Q: A phenylalanine sits among the nonpolar side chains lining this site on dihydrofolate reductase from Hyphomicrobiales. The target sequence is: MRVPIAIVAAVASNRVIGRDNGMPWRLPSDLKRFKAITWGKPLIVGRRSHAAIGRPLPGRETIVLTRDRAFQEEGVHVAHDLKDALGLAEAIAEGMGADEIISVGGGEIYELTLPLATVMHLTEIDAAPDGDVLFPEYDASQWRETFREEHAAGGRDEYGFTFRDLVRTRGA

The starting minibinder is: STLADIEKLKKQTARIMKEHAKKSEDYREYLEEAEEKVKDAEKTLNEGDHEEAQEKAEDVLLLFFYYFRR

Here is the predicted structure of the unmutated complex.
């Protein structure tokens, strides 16, 4: 595989990544990071996460991975299994000059992509909110931290958080 | 167009506010920020700054994409 698969996720201390109504925190600093990391890259996203807005983000190429074979939307690519999604994403990354394929969730998409991911861009949030969507468990011994930046709560950031970049140490 | 994008965002924001306004306090500030940014994008467009209005509209889309990621 010529372009690495990276996960971008904000994860609470209890592994919650969402609740029925979306993310249960407000972190403008993480939104700014998400904006920067995803720019100019192919994104793999689940239908639920995409459907709430109904429009692709400008400056990215969105691949909606869904079992719904009738789903179509102008401005997005649609795939019905992970293999096809990755094939599309690699071709798109080549055309864009992108250095990563980004898995942006939700929880089912993270579960599908984590076994193949070699990079994670995590925001670890100092909170344990109630929530019904969890980030998949992973074996931390298979990952090496290459970047860490701690931030206190403050300004408009509701909680403290840590940006962490991880690379897989047991790849192909 | 920029006008069409802002009109879609106004409708989207209103729909989301209606769906969530009675369900969860946790998202109130996030949704209020989205509403403010849509209004600001519309004001900027009405003042004739089309490029800036488009950038503001795109930031609203980003906010919703980030918010609804599950």
């Amino acid at each position: 595989m010529r372009v690495p698969i990276a996960i971008v996720a904000a994860v609470a201390s209890n592994r919650v990544i969402g609740r029925d109504n979306g993310m249960p925190w407000r972190l403008p600093s993480d939104l700014k990071r998400f904006k920067a990391i995803t720019w100019g890259k192919p994104l793999i996203v689940g239908r639920r996460s995409h459907a709430a807005i109904g429009r692709p983000l400008p400056g990215r190429e969105t691949i909606v991975l869904t079992r719904d074979r009738a789903f179509q939307e102008e401005g997005v690519h649609v795939a019905h299994d992970l293999k096809d999604a990755l094939g599309l994403a690699e071709a798109i990354a080549e055309g864009m000059g992108a250095d990563e394929i980004i898995s942006v969730g939700g929880g089912e998409i993270y579960e599908l992509t984590l076994p193949l991911a070699t990079v994670m861009h995590l925001t670890e949030i100092d909170a344990a909110p109630d929530g019904d969507v969890l980030f998949p468990e992973y074996d931390a011994s298979q990952w090496r931290e290459t970047f860490r930046e701690e931030h206190a709560a403050g300004g408009r950031d509701e909680y403290g958080f840590t940006f962490r970049d991880l690379v897989r140490t047991r790849g192909a | 167009s920029t006008l069409a994008d802002i009109e879609k965002l106004k409708k989207q924001t209103a729909r989301i506010m209606k769906e969530h306004a009675k369900k969860s306090e946790d998202y109130r500030e996030y949704l209020e920020e989205a509403e403010e940014k849509v209004k600001d994008a519309e004001k900027t467009l009405n003042e004739g700054d089309h490029e800036e209005a488009q950038e503001k509209a795109e930031d609203v889309l980003l906010l919703f994409f980030y918010y609804f990621r599950r």

What kind of evidence is there for its variants?

A: All the structures and binding outcomes here are computed, not measured. Each variant is made from the best binder so far, the incumbent, and compared with it.

Q: Is p.Arg69Gly, in the binder's tail, likely to hurt the interaction?

A: No, predicted binding stays about the same, and the start remains the incumbent. The arginine's contacts with target Met23 and Phe34 give way to a backbone hydrogen bond with target Ser49. Binder Arg70 shifts onto Met23, so the tail may compensate by rearranging.

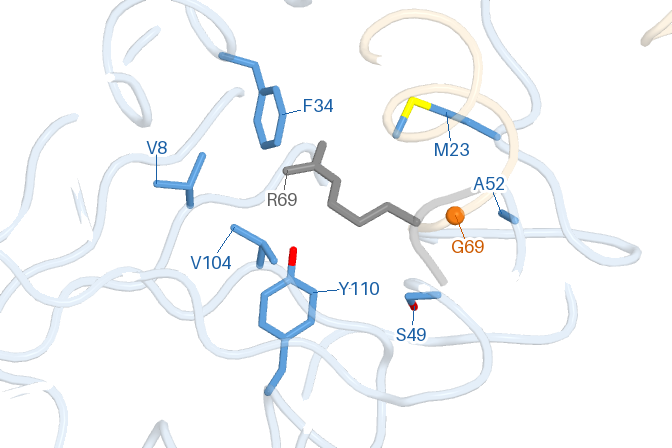
The p.Arg69Gly site, with the old residue gray, the new one orange, and target residues including Met23, Phe34 and Ser49 blue. The close-ups each come from a single predicted structure, whose polar contacts are dashed; the discussion ignores those that don't recur across predictions.

Q: Does p.Tyr27Phe, in helix 2, make the binder less effective?

A: No, it is predicted to be about equally effective, and is not kept. Tyrosine touches target Asn21 and hydrogen-bonds to the Gly22 backbone, while phenylalanine finds no lasting partner. Those contacts seem to add little here.

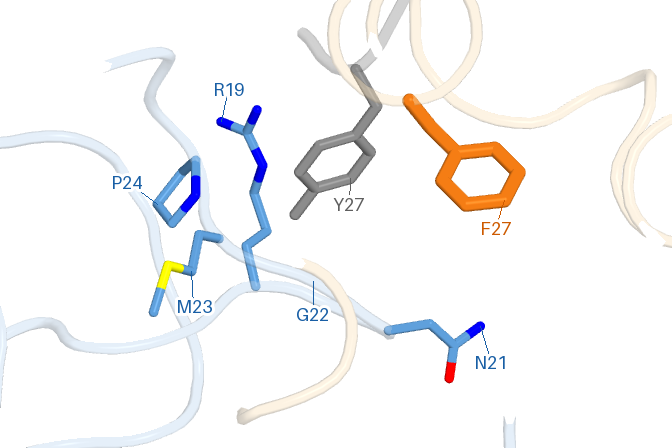
The p.Tyr27Phe substitution beside target Asn21, Gly22 and Met23.

Q: Does p.Leu62Trp, in helix 3, improve complementarity?

A: No, predicted binding worsens, so leucine stays. It nestles among target Leu31, Phe34, Lys35 and Leu57, whereas the tryptophan variant cannot be placed reliably. The double ring may be too bulky.

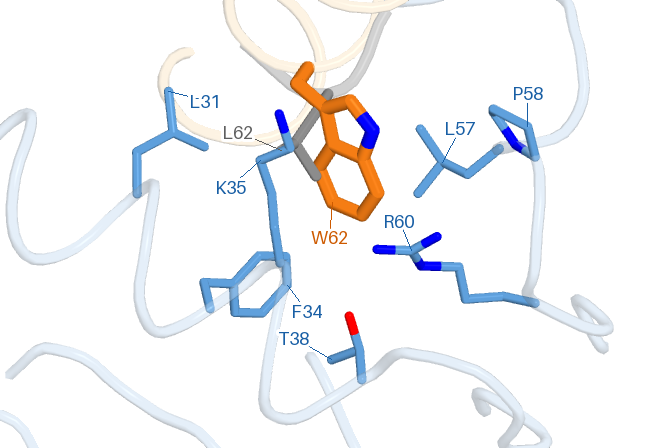
The p.Leu62Trp substitution with target Leu31, Phe34, Lys35 and Leu57.

Q: Is p.Leu61Asp, next door, predicted to improve on the incumbent?

A: No, it is roughly equal and is set aside. Leucine's packing against target Arg55 and Pro58 becomes a salt bridge to Arg55, plausibly an even trade.

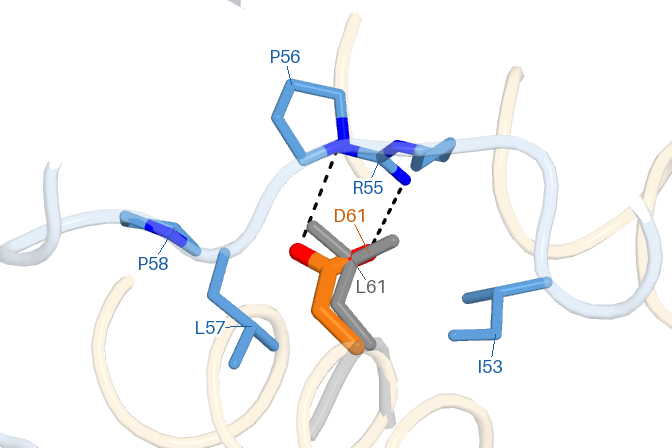
The p.Leu61Asp substitution near target Arg55 and Pro58.

Q: After p.Arg70Gln, at the binder's tip, how well does it bind?

A: Probably better than before, and this variant becomes the incumbent. Arginine makes backbone hydrogen bonds with target Ser49 and Gly107 but sits near the positive target Arg48. Glutamine instead lies against target Ile17, Gly18 and Met23. Relief of charge repulsion is a likely contributor.

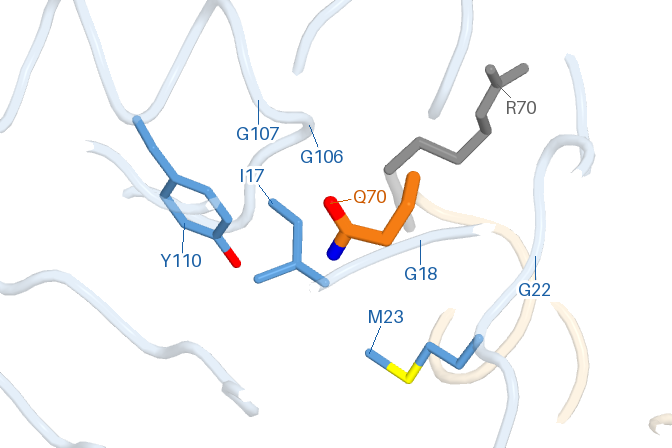
The p.Arg70Gln substitution with target Ile17, Gly18 and Met23.

Q: Do p.Asp59Trp, p.Phe65Trp and p.Tyr66Phe together, all in helix 3, undermine what the incumbent does well?

A: Yes, they undermine predicted binding, and none is kept. Binder Trp59 replaces a salt bridge to target Lys35 with packing against it and Leu31. Binder Trp65 reaches further than phenylalanine, to target Leu43 and Thr62. Binder Phe66 keeps tyrosine's neighbors but loses the hydrogen bond to target Asp30. Lost polar pairing or crowding could be responsible, but no single substitution can be blamed.

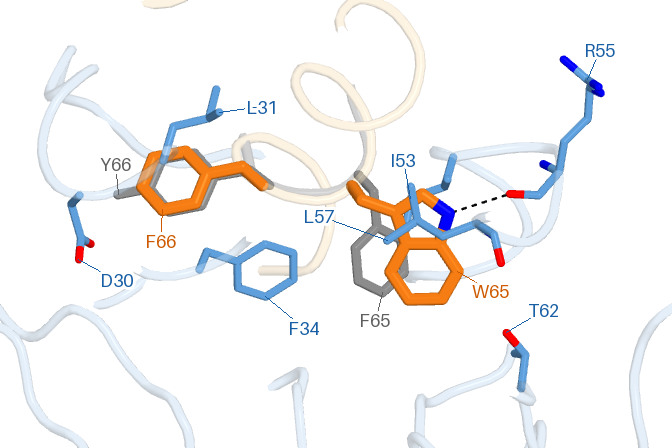
The p.Phe65Trp and p.Tyr66Phe substitutions among target Asp30, Phe34, Ile53 and Leu57.

Q: Is p.Leu62Phe likely to hurt the interaction?

A: Yes, it is predicted to, and leucine remains. The ring keeps target Phe34, Lys35 and Leu57 and reaches Arg60, but loses Leu31, as does binder Leu63. With both aromatics faring worse, this pocket appears to suit a smaller, aliphatic side chain.

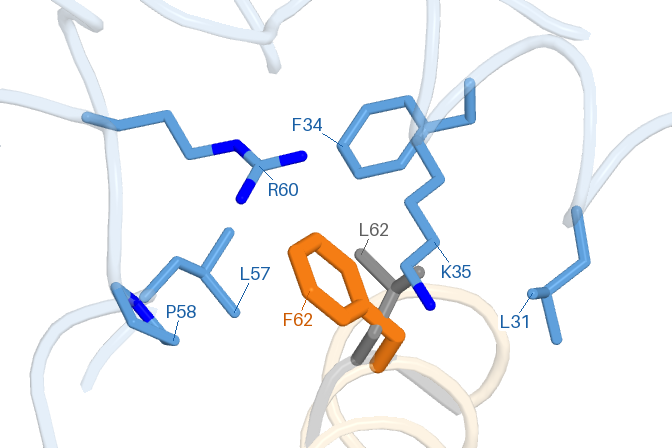
The p.Leu62Phe substitution with target Leu31, Phe34 and Arg60.

Q: Does p.Gln70Tyr make the binder less effective?

A: No, it is modelled as about equally effective, so glutamine stays. Tyrosine retains glutamine's partners and adds target Gly106, Val133 and a hydrogen bond to Tyr110, to no evident benefit. Both residues are neutral, which may matter more than how much they touch.

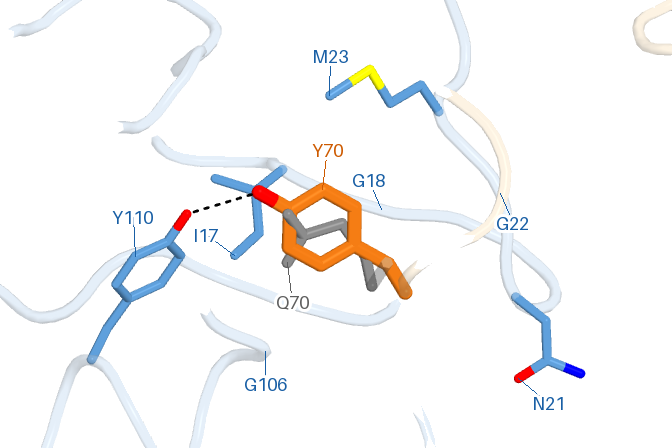
The p.Gln70Tyr substitution near target Ile17, Met23 and Tyr110.

Q: Does p.Phe64Leu, in helix 3, improve the fit?

A: Yes, predicted binding improves, and leucine is carried forward. Phenylalanine rests on target Ile53, which leucine only grazes, so local contacts do not explain the gain. Elsewhere, binder Tyr30 gains hydrogen bonds to the backbone of target Trp25 and Arg26.

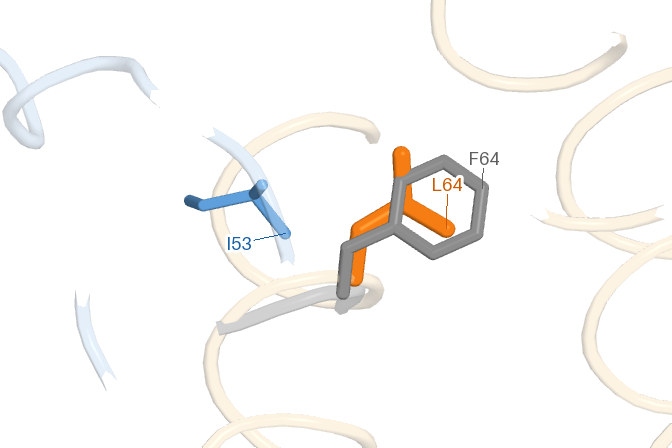
The p.Phe64Leu substitution beside target Ile53.

Q: Is the p.Arg69Phe variant predicted to be an improvement?

A: No, it is a step backward, and arginine stays. In the incumbent, arginine touches target Phe34 and hydrogen-bonds to the Val104 backbone. Phenylalanine gives these up and lies against target Ser49 and Ala52, while binder Gln70 loses target Gly18. Since glycine is tolerated in the starting design, the cost may come from the ring redirecting the tail more than from losing arginine.

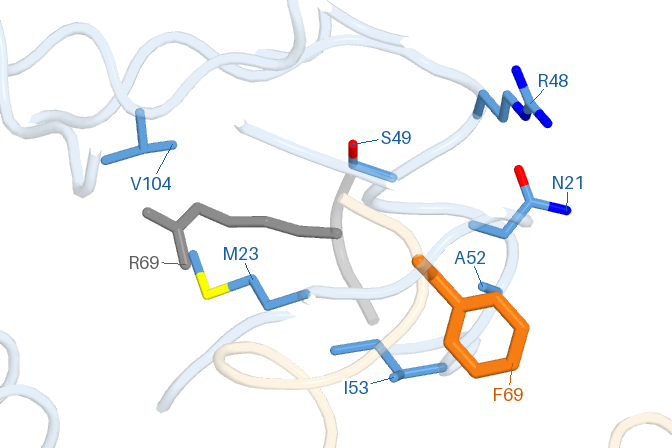
The p.Arg69Phe substitution with target Ser49, Ala52 and Val104.

Q: How well does the binder bind after p.Phe65Leu?

A: Probably less well, so the incumbent stands. Phenylalanine occupies a hydrophobic pocket formed by target Phe34, Val45, Ile53, Leu57 and Val104. Leucine picks up target Ser49 but misses the valines, apparently leaving the pocket underfilled.

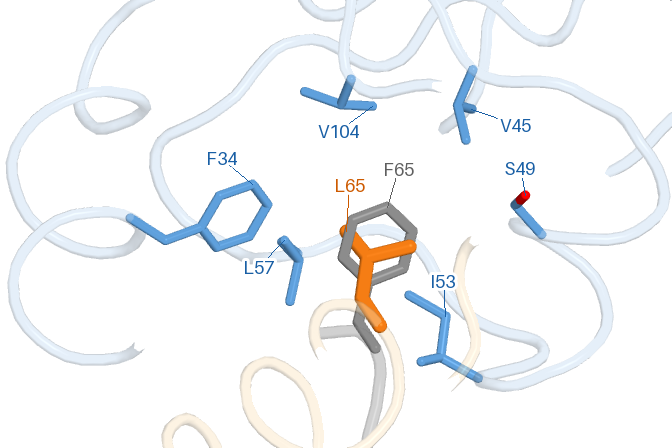
The p.Phe65Leu substitution among target Phe34, Val45 and Val104.

Q: Does p.Phe65Ile undermine the incumbent's strengths?

A: Yes, predicted binding is far worse, and it is dropped. Of that pocket, isoleucine reaches only Ile53 and Leu57, losing even Phe34, and binder Tyr30 parts from target Arg26. A side chain branched so near the backbone probably fills the space still less well than leucine.

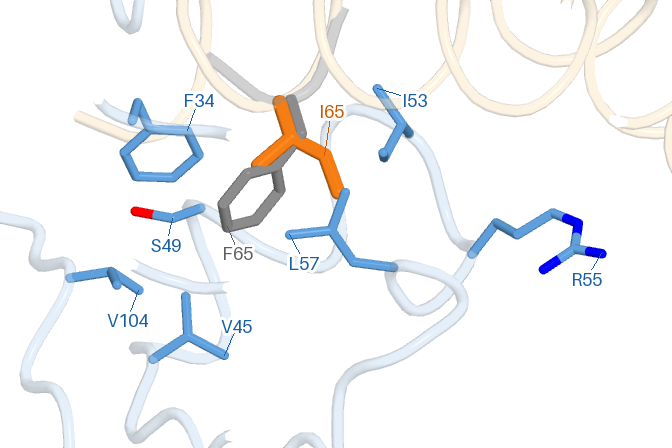
The p.Phe65Ile substitution among target Phe34, Ile53 and Leu57.

Q: Is p.Tyr30Leu, in helix 2, likely to hurt?

A: No, it is expected to help, and it joins the incumbent. Tyrosine's hydrogen bonds to the backbone of target Trp25 and Arg26 disappear, but leucine still leans on Arg26, and binder His20 gains a hydrogen bond to the target Asp20 backbone. Hydrogen bonds compete with water, so the lost ones may be worth little.

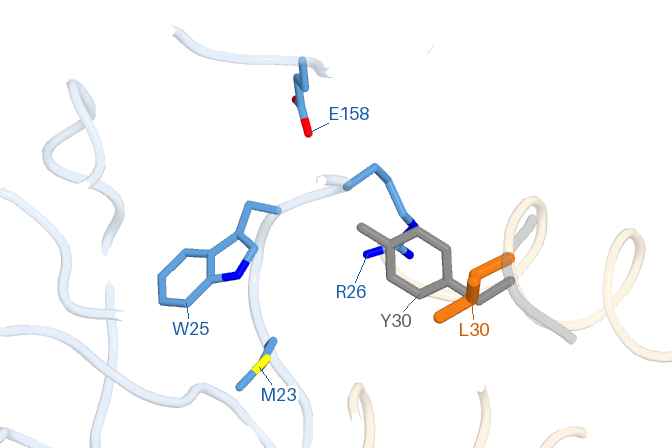
The p.Tyr30Leu substitution beside target Trp25 and Arg26.

Q: Does p.Gln12Ile, in helix 1, render the binder less effective?

A: No, it is predicted to be more effective, and is kept. Glutamine hydrogen-bonds to target Arg55 and the Ile53 backbone, while isoleucine makes nonpolar contact with both. This patch may prefer being covered by a hydrophobic group.

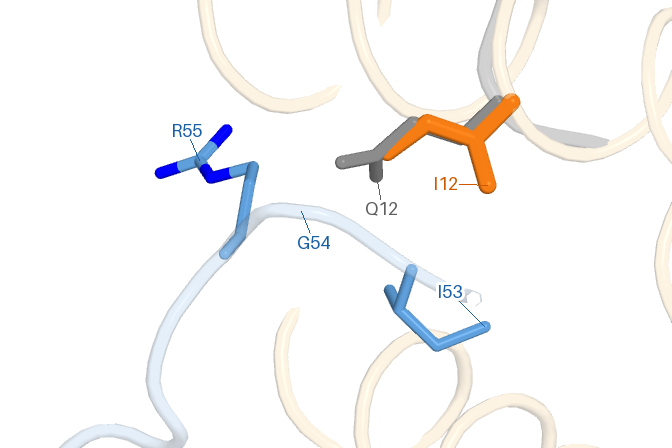
The p.Gln12Ile substitution near target Ile53 and Arg55.

Q: Does p.Asp26Leu, in helix 2, improve complementarity?

A: No, predicted binding is essentially unchanged, as is the incumbent. Aspartate forms a salt bridge with target Arg19 but lies near the negative target Asp20. Leucine simply touches Arg19, so losing both attraction and repulsion may balance out.

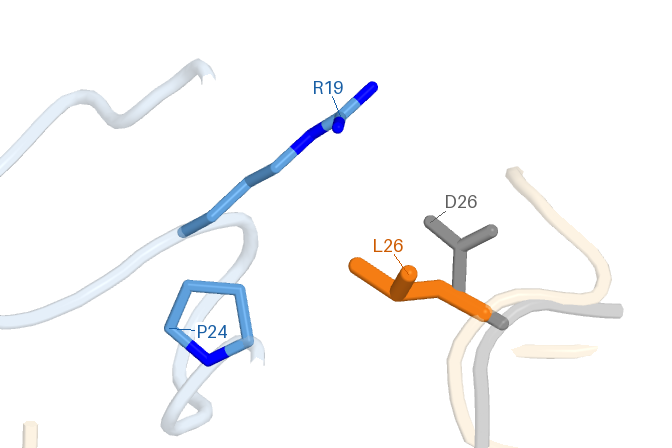
The p.Asp26Leu substitution with target Arg19 and Pro24.

Q: Is a variant combining p.Ile16His, p.Asp26Leu and p.Glu58Asn, one in each helix, predicted to be an improvement?

A: Yes, it is an improvement, and all three are kept. Binder Ile16 only brushes target Ala52 and Ile53, whereas histidine sits against Ala52 and hydrogen-bonds to its backbone. Binder Leu26 exchanges aspartate's charged neighbors for target Pro24 and Trp25, and binder Asn58 touches target Pro58 as glutamate does. Helix 1 also gains contacts with target Ala51 and Asn21. Since p.Asp26Leu alone is neutral, the gain presumably needs at least one of the others.

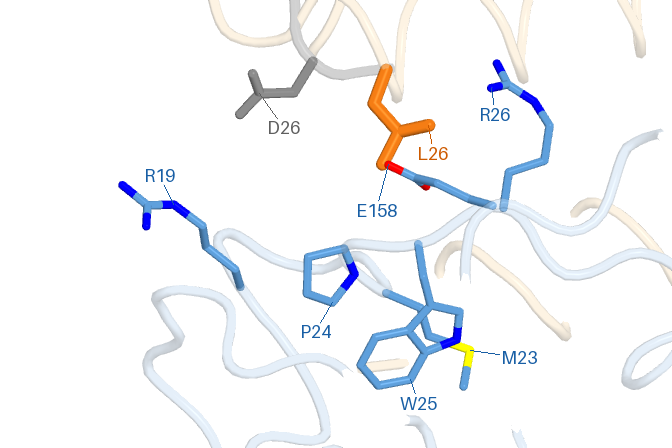
The p.Asp26Leu substitution in the combined variant, near target Pro24 and Trp25.

Q: Which design is best overall?

A: That last variant, which is predicted to bind far better than the start and has a confidently modelled interface. It carries p.Gln12Ile, p.Ile16His, p.Asp26Leu, p.Tyr30Leu, p.Glu58Asn, p.Phe64Leu and p.Arg70Gln. Its sequence is: STLADIEKLKKITARHMKEHAKKSELYRELLEEAEEKVKDAEKTLNEGDHEEAQEKANDVLLLLFYYFRQ

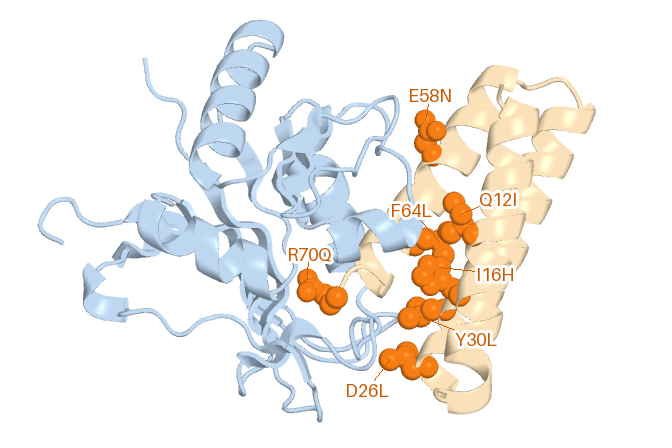
The final complex, with the target pale blue, the binder pale orange, and side chains that differ from the start as orange spheres.

Q: What does this target want from a binder?

A: The predictions favor a closely fitted hydrophobic face on helix 3 around target Phe34, with phenylalanine at binder position 65 and leucine at 62. Beside them, binder Asp59 and Tyr66 pair with target Lys35 and Asp30, though neither is tested alone. Around that core, the predictions favor aliphatic side chains at binder positions 12, 30 and 64, a neutral residue at 70, and His16, Leu26 and Asn58 as a set. They argue against aromatics at 62, smaller aliphatics at 65, phenylalanine at 69, and a positive side chain near target Arg48.